# Nanobody mutants against a putative ribosomal-protein-alanine acetyltransferase

Target, a putative ribosomal-protein-alanine acetyltransferase from the NPAAA clade (possibly one domain of it): MRKKCRDSFGIATHAVKQVVKAAFSEFPHLERLQALVDVENVASQRVLEKAGFQREGVLRKYVVIKGKSRDMITFSVLPNDPLS

Starting nanobody, numbered sequentially along the chain: QVQLQESGGGLVQAGGSLRLSCTYSGQTSLINLMGWFRQAPGKERETVATIGLGSGSAQYADAVKGRFTISRDNAKDTVYLEMNSLKPEDTAVYYCASFVSLFGIPFLLNWGQGTQVTVSS

Here is the predicted structure of the unmutated complex.
Amino acid sequence: MRKKCRDSFGIATHAVKQVVKAAFSEFPHLERLQALVDVENVASQRVLEKAGFQREGVLRKYVVIKGKSRDMITFSVLPNDPLS
Amino acid sequence: QVQLQESGGGLVQAGGSLRLSCTYSGQTSLINLMGWFRQAPGKERETVATIGLGSGSAQYADAVKGRFTISRDNAKDTVYLEMNSLKPEDTAVYYCASFVSLFGIPFLLNWGQGTQVTVSS
């Protein structure tokens, strides 16, 4: 099992970039790809930021997971956004 | 191109039941999570329920727990929302949405056109 730090973020960031490319390729009319991340899930937020997603805001008590209302952060990326 | 087609909406008396269907076509291997959302007049769109297409694991908004059931039939590329004990507060346009979920992060791919559910008292 690899270290939790940068190796985990690097693998996840790379996989997210591949999903972005696949989504825009397979959905050619898609003008934005949106992701929702729990406000408490800092690791996923950092992965999306590193992958080039932009934070757009917080949806308060947006979903219930295991009986608890969760606030979600909306992230997005556009087809021409840099993903490097 | 993936397309989502909702059906099954309509007018129903409070306490009644409806079953919504959403058929998805196209790149089914990319899609691994589906959801039902709703939007009442003057309100923001909200999550109703989601289901993993592989696992069958479902999640629900508090307002619908115990009354609504989301399910999938992967052989028909269809997800369902079975709505029981309907209340006037459930009146909304109901939307199907498709996602690719990776590392627990849902990436929204597409919305359906919506189907109206009206619950009269």
């Amino acid at each position: 099992m690899r270290k939790k730090c940068r190796d985990s973020f690097g693998i996840a960031t790379h996989a997210v970039k591949q999903v972005v490319k696949a989504a825009f390729s397979e959905f050619p009319h898609l003008e934005r790809l949106q992701a929702l991340v729990d406000v408490e899930n800092v690791a996923s937020q950092r992965v999306l930021e590193k992958a080039g997603f932009q934070r757009e805001g917080v949806l308060r008590k947006y979903v219930v997971i295991k009986g608890k209302s969760r606030d979600m952060i909306t992230f997005s990326v556009l087809p021409n956004d840099p993903l490097s | 191109q993936v397309q989502l087609q909702e059906s099954g909406g309509g007018l129903v008396q409070a306490g009644g039941s409806l079953r919504l269907s959403c058929t998805y076509s196209g790149q089914t291997s990319l899609i691994n999570l589906m959801g039902w959302f709703r939007q009442a007049p003057g309100k923001e769109r909200e999550t109703v329920a989601t289901i993993g297409l592989g696992s069958g694991s479902a999640q629900y908004a508090d307002a619908v727990k115990g009354r609504f059931t989301i399910s999938r039939d992967n052989a028909k590329d269809t997800v369902y929302l079975e709505m029981n004990s309907l209340k006037p507060e459930d009146t909304a346009v109901y939307y199907c949405a498709s996602f690719v979920s990776l590392f627990g992060i849902p990436f929204l791919l597409n919305w359906g056109q919506g189907t109206q559910v009206t619950v009269s008292s």

All structures and binding effects described here are computed, and none has been measured.

## Phe103Asn/Ile105Tyr

The Phe103Asn/Ile105Tyr mutant ranks far lower than the starting design, which remains the template. In the template's CDR3, Phe103 lies against target Ala12 and Ala15, and Ile105 against target Ser44 and Leu48, all on helices. The mutant cannot be placed reliably on the target. A polar amide and a bulky phenol may suit these largely nonpolar surfaces poorly, though either change could be responsible.

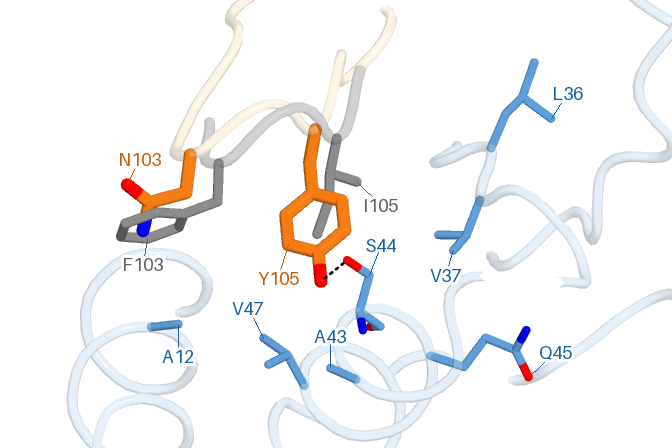
Phe103Asn/Ile105Tyr near target Ala12, Ser44 and Val47, with old side chains in gray, new ones in orange and target residues in blue. In every panel, a dashed line is a polar contact in that particular model; the discussion ignores those that don't recur across predictions.

## Leu102Tyr/Ile105Val

With Leu102Tyr/Ile105Val, the modelled interaction gets much weaker. The template's Leu102, in CDR3, covers Ala15 and Val16 on a target helix, while the mutant has no dependable binding geometry. Tyrosine may crowd that spot, or the shorter valine may fall short of target Leu48.

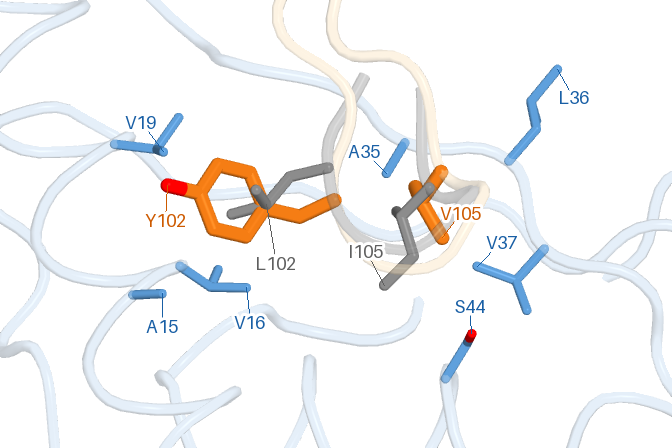
Leu102Tyr/Ile105Val with target Ala15, Val16, Val19 and Ser44.

## Leu109Glu

Leu109Glu underperforms the template in silico. Leu109, late in CDR3, rests against Phe27 in a target loop, and with glutamate the placement of the nanobody becomes uncertain. The likely cost is a lost hydrophobic contact for which this design offers no compensation.

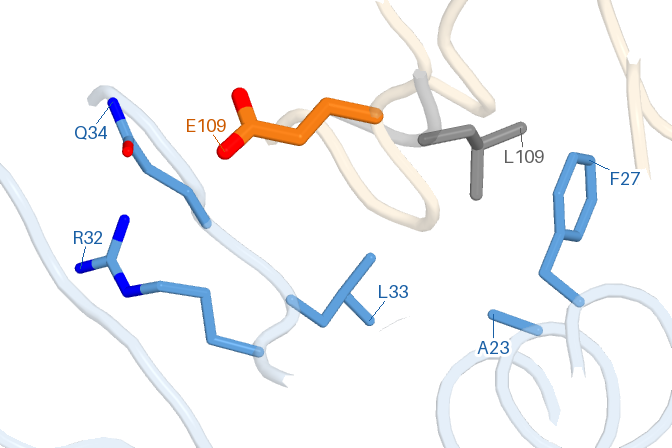
Leu109Glu, laid onto the template's pose, near target Ala23, Phe27 and Leu33.

## Leu102Val/Phe103Asp/Phe107Asn

The triple mutant Leu102Val/Phe103Asp/Phe107Asn ranks far below the template. Phe107 of CDR3 normally occupies a hydrophobic site formed by target Val16, Leu33, Ala35, Leu48 and Phe53, where helices meet strands. No credible complex emerges for the mutant. All three changes remove nonpolar surface, which probably matters, but their shares cannot be separated.

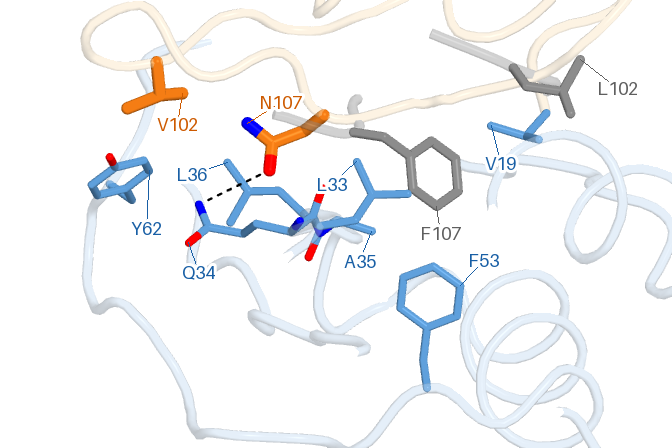
Leu102Val and Phe107Asn with target Val19, Leu33, Ala35 and Phe53.

## Leu108Phe/Leu109Thr

Leu108Phe/Leu109Thr greatly weakens the modelled interaction. In the template, the backbone of Leu108 hydrogen-bonds to that of Gln34 on a target strand, and Leu109 covers target Phe27. The mutant's position is unresolved. A ring at 108 might disturb the backbone pairing, and a small polar threonine would cover Phe27 less well.

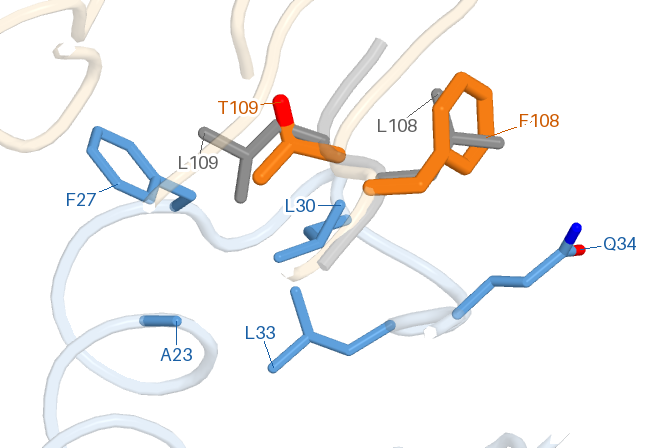
Leu108Phe/Leu109Thr near target Phe27, Leu33 and Gln34.

## Leu30Asp

On its own, Leu30Asp ranks much lower than the template. Leu30 in CDR1 touches target Glu26 and Phe27 at the end of a helix, and the mutant yields no trustworthy complex. Aspartate removes a hydrophobic side chain and brings a negative charge near Glu26, both plausible penalties.

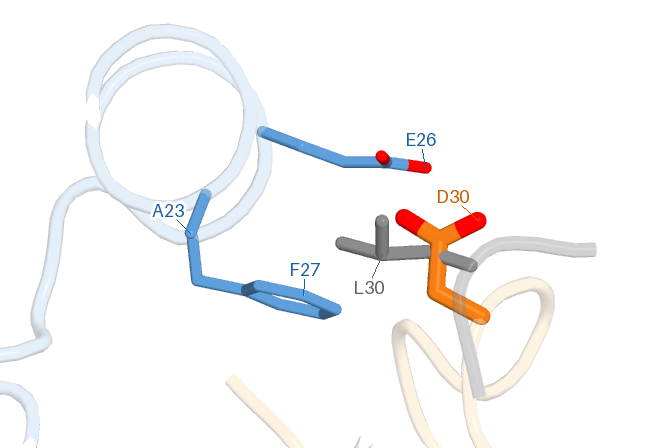
Leu30Asp beside target Ala23, Glu26 and Phe27.

## Leu30Gly/Phe107Leu

Leu30Gly/Phe107Leu underperforms badly in silico, so the starting design is still the template. The prediction settles on no particular arrangement. Glycine leaves no side chain to meet target Glu26 and Phe27, and leucine, although hydrophobic, may underfill the site around target Leu33, Leu48 and Phe53. Either loss could account for the drop.

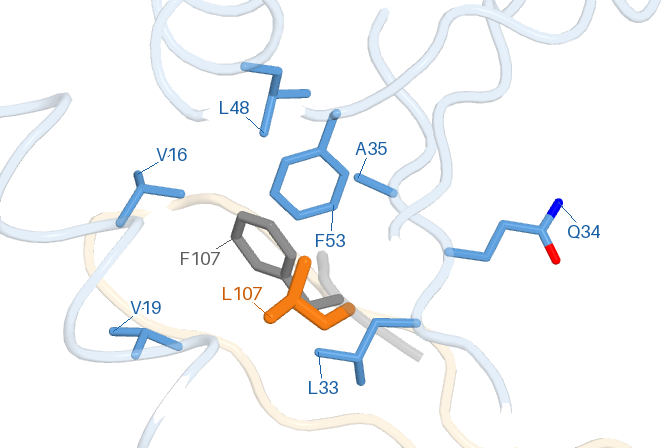
Phe107Leu among target Val16, Leu33, Ala35, Leu48 and Phe53.

## Gln27Gly/Phe103Ile

Gln27Gly/Phe103Ile ranks higher and becomes the new template. In CDR1, Gln27 lies against target Glu26, whereas glycine only grazes Glu26 and Phe27. Ile103 gives up the ring's contact with target Ala12 and Ala15 and just brushes Ala12, Val16 and Val47. These lighter contacts do not explain the gain, and neither change can be credited alone.

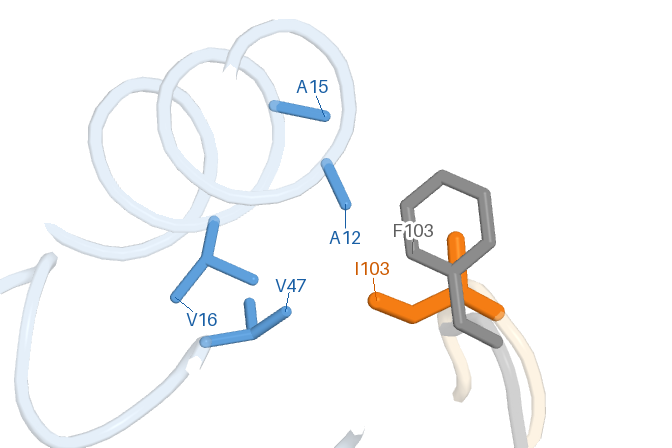
Phe103Ile near target Ala12, Ala15, Val16 and Val47.

## Pro106Phe

The modelled interaction gets much stronger with Pro106Phe, which is carried into the template. Pro106 in CDR3 only skims target Gln34, Ala35 and Leu36. Phe106 forms a backbone-to-backbone hydrogen bond with Leu36 and sits against target Leu36, Val63, Ile65 and Met72, all on strands. Proline has no backbone NH to donate, so the change plausibly allows strand-like pairing while also covering a hydrophobic patch.

Hydrogen bonds appear elsewhere too. The binder's framework Thr47 reaches the backbone of target Tyr62, its CDR2 Gln59 reaches the backbone of target Lys66, and the backbone of its Ile103 bonds to target Ser44.

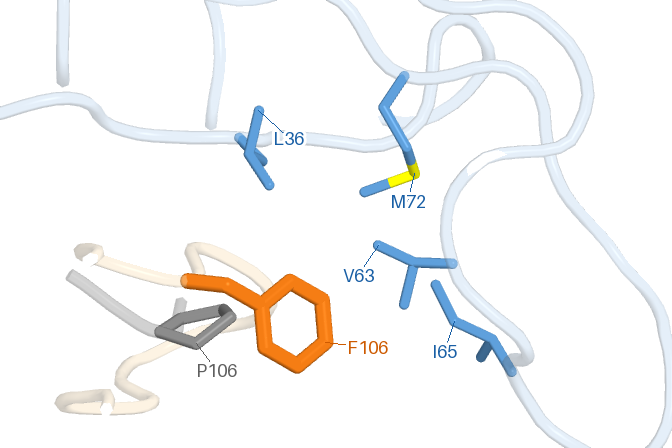
Pro106Phe with target Leu36, Val63, Ile65 and Met72.

## Ile103Phe

Ile103Phe ranks about level with the template and is not kept. The ring regains target Ala12 and Ala15, and the backbone at 103 now bonds to target Asn41 as well as Ser44. However, binder Leu102 loses its contact with target Val16, so gains and losses may cancel.

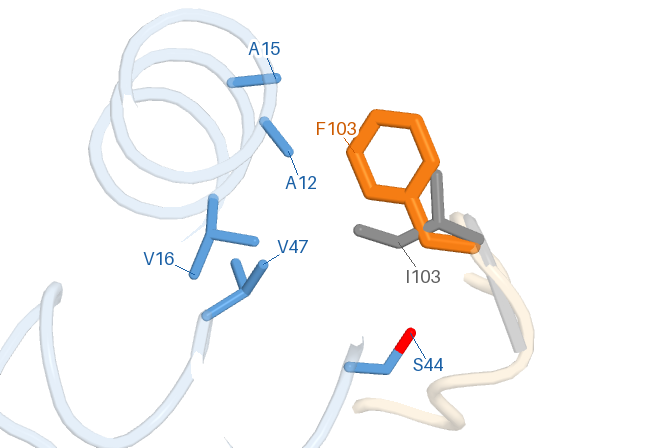
Ile103Phe near target Ala12, Ala15, Val16 and Ser44.

## Leu109Glu with Gly27, Ile103 and Phe106

In the current template, Leu109Glu makes the modelled interaction far weaker. Leu109 still covers target Phe27, and replacing it again leaves the complex ill-defined. Phe106 does not appear sufficient to make up for that loss in this sequence.

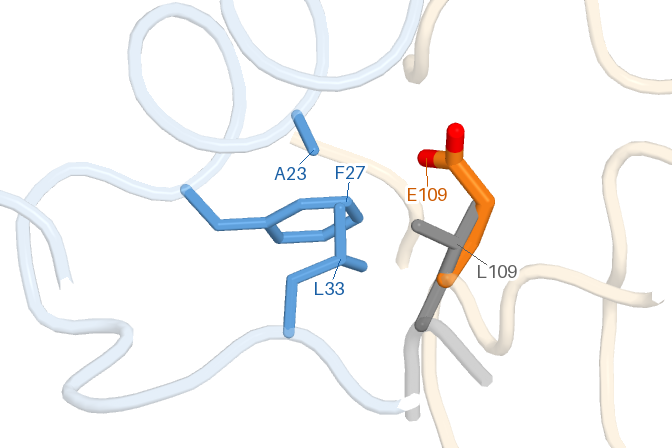
Leu109Glu beside target Ala23, Phe27 and Leu33.

## Leu30Pro/Ile103Val/Gly104Ala

Leu30Pro/Ile103Val/Gly104Ala falls far below the template in rank. Leu30 now lies along target Ala22, Ala23 and Glu26, but proline keeps no lasting contact. Val103 loses the backbone hydrogen bond to target Ser44 and only grazes it. Ala104, like the glycine it replaces in CDR3, hardly meets target Leu36, Val37 and Asn41. The losses at 30 and 103 are the visible suspects, though none of the changes is isolated.

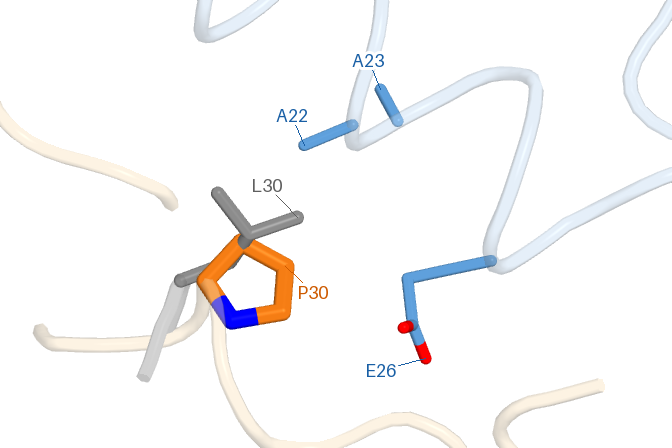
Leu30Pro next to target Ala22, Ala23 and Glu26.

## Phe107Pro

Phe107Pro underperforms by a wide margin in silico. The template's ring contacts target Val16, Val19, Leu33, Ala35, Leu48 and Phe53, while the mutant cannot be positioned with any certainty. Proline is probably too small for this site and may also distort the CDR3 backbone next to the target strand.

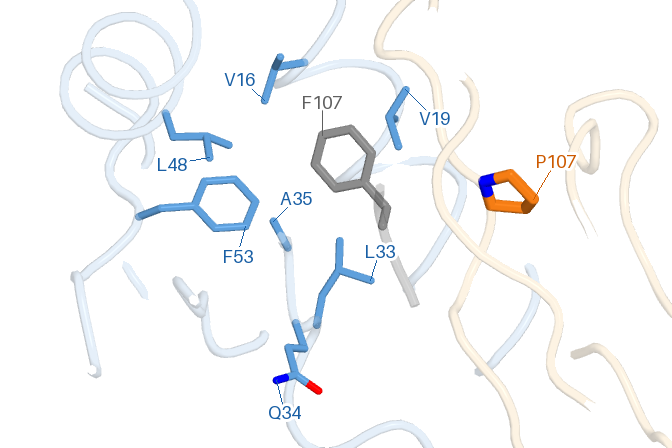
Phe107Pro, laid onto the template's pose, among target Val16, Val19, Leu33, Leu48 and Phe53.

## Gly27Gln/Leu109Glu

For Gly27Gln/Leu109Glu, the modelled interaction is much weaker than the template's. Gly27 makes no persistent contact, whereas Leu109 covers target Phe27, and the mutant has no well-defined binding mode. Restoring glutamine in CDR1 does not offset the glutamate here.

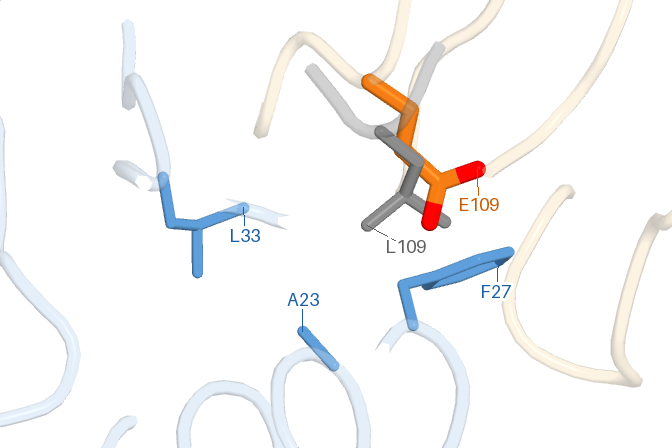
Leu109Glu near target Ala23, Phe27 and Leu33.

## Asn110Ile

Asn110Ile leaves the rank essentially unchanged, and the template keeps its asparagine. Asn110, at the end of CDR3, has no regular partner on the target, while isoleucine reaches target Phe27. Binder Leu109 already touches that ring, so more hydrophobic cover may add little.

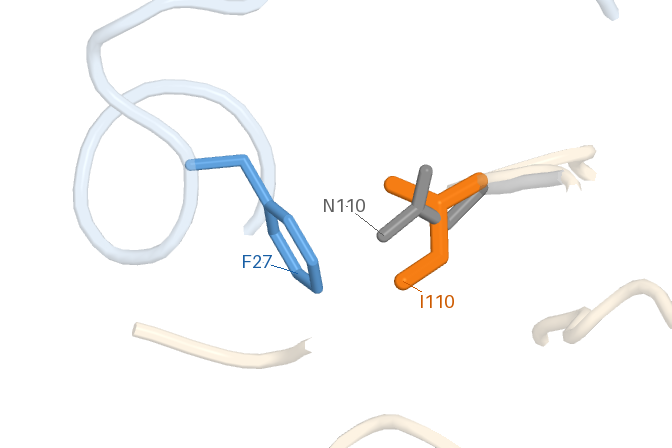
Asn110Ile beside target Phe27.

## Thr28Asn/Gln59Val/Ile103Thr

The Thr28Asn/Gln59Val/Ile103Thr mutant ranks lower than the template. Position 28 in CDR1 stays peripheral to target Glu26, and Thr103 retains the backbone hydrogen bond to target Ser44. Gln59 touches target Val64 and hydrogen-bonds to the backbone of Lys66 and Gly67, but valine has no polar group and only brushes Val64 and Ile65. Binder Leu30 also loses target Glu26, and binder Phe106 loses target Ile65. The missing hydrogen bonds may contribute, but the cause is not isolated.

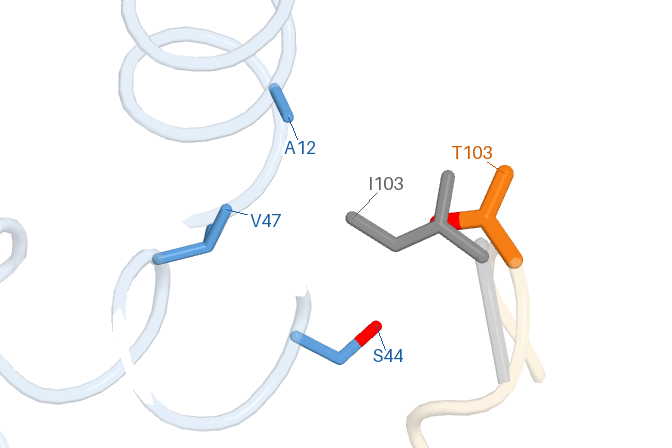
Ile103Thr near target Ala12, Ser44 and Val47.

## Leu109Ala

Leu109Ala makes the modelled interaction much weaker. Alanine scarcely reaches target Phe27, and the neighbouring binder Leu108 loses its contact with target Gln34. No charge is introduced, which suggests that this template relies on the bulk of leucine to cover Phe27 and steady this end of CDR3.

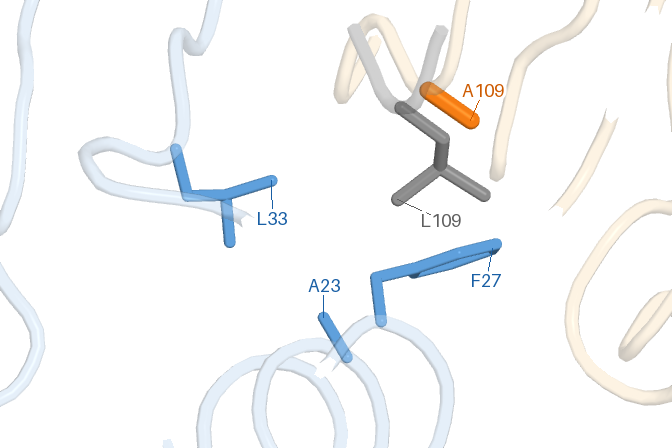
Leu109Ala with target Ala23, Phe27 and Leu33.

## Leu30Tyr

Compared with the template, Leu30Tyr underperforms in silico. Tyrosine keeps contact with target Ala22 and Glu26 but not Ala23. A flat, rigid ring may fit this helix surface less well than leucine, although so small a difference in contacts is only a partial explanation.

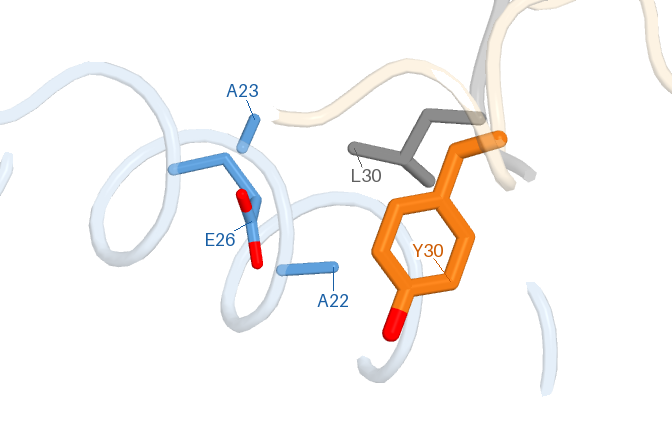
Leu30Tyr against target Ala22, Ala23 and Glu26.

## Gly27Gln/Ile103Phe/Leu109Glu

Gly27Gln/Ile103Phe/Leu109Glu outperforms the template in silico and replaces it. Unlike glycine, Gln27 lies against target Glu26 and Phe27 and hydrogen-bonds to the Glu26 backbone. Phe103 covers target Ala12 and Ala15, with backbone bonds to target Asn41 and Ser44. Glu109 leaves target Phe27 and hydrogen-bonds to target Tyr62.

The framework contacts shift as well. Binder Phe37 meets target Val63, and binder Glu44 forms a salt bridge with target Lys61. Binder Val2 loses target Phe27, and the bonds from binder Thr47 and Gln59 to the backbone of target Tyr62 and Lys66 disappear.

This sequence differs from the Gly27Gln/Leu109Glu mutant only by Phe103, and from the first Leu109Glu mutant only by Phe106. Both of those rank below their templates, so the two rings together seem to support an arrangement in which glutamate finds a polar partner.

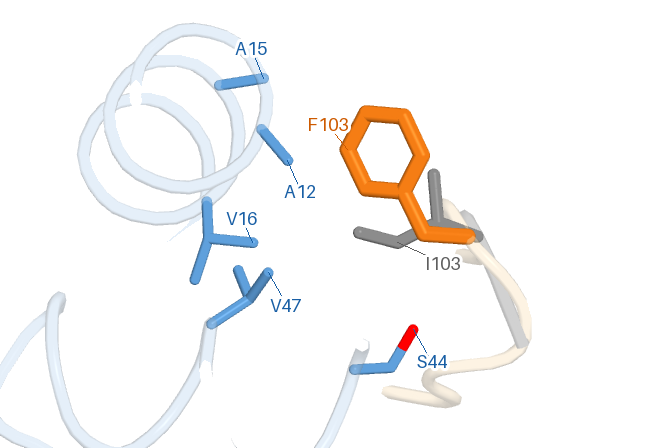
Ile103Phe with target Ala12, Ala15, Val16 and Ser44.

## The resulting design

The top-ranked design overall is this last mutant: QVQLQESGGGLVQAGGSLRLSCTYSGQTSLINLMGWFRQAPGKERETVATIGLGSGSAQYADAVKGRFTISRDNAKDTVYLEMNSLKPEDTAVYYCASFVSLFGIFFLENWGQGTQVTVSS

It ranks far higher than the starting nanobody, and its interface is predicted with confidence. With positions 27 and 103 back at their original residues, the net changes are Pro106Phe/Leu109Glu.

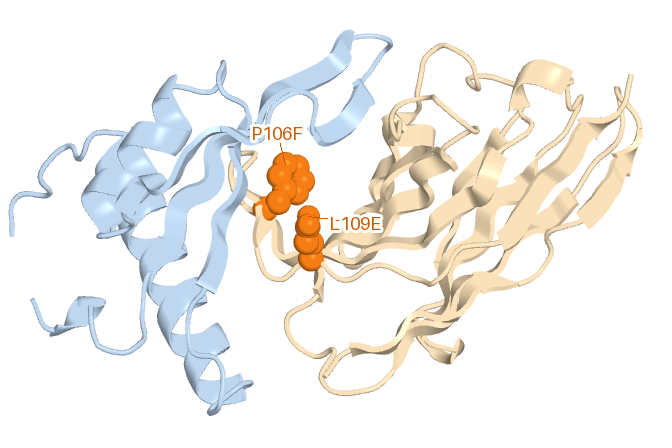
The whole final complex, with the target in pale blue, the binder in pale orange and the side chains that differ from the start as orange spheres.

## What the predictions favor for this target

The predictions favor a hydrophobic CDR3 that pairs with a target strand. Phe107 fills the site bounded by target Val16, Val19, Leu33, Ala35, Leu48 and Phe53, and every mutant replacing it ranks far lower. Phe106 gives the clearest single gain, offering a backbone hydrogen bond to target Leu36 and a ring against Met72. Around them, binder Val100, Leu102 and Phe103 cover the helix from target Ala12 to Val19, Ile105 meets target Ser44 and Leu48, and Leu108 touches target Phe27 and Leu33. In CDR1, leucine is preferred at 30, with Gln27 able to bond to the backbone of target Glu26.

The framework supplies polar contacts in the final model. Binder Arg45 and Thr47 pair with the backbone of target Val64, while binder Glu44 and Asp62 form salt bridges with target Lys61 and Lys66, respectively.

The predictions disfavor proline at 106 or 107, aspartate or tyrosine at 30, and combinations that strip nonpolar side chains from the CDR3 core. Position 109 depends on its surroundings. Leucine against target Phe27 is the safer choice, alanine is costly, and glutamate is favored only in the design that also carries Gln27, Phe103 and Phe106.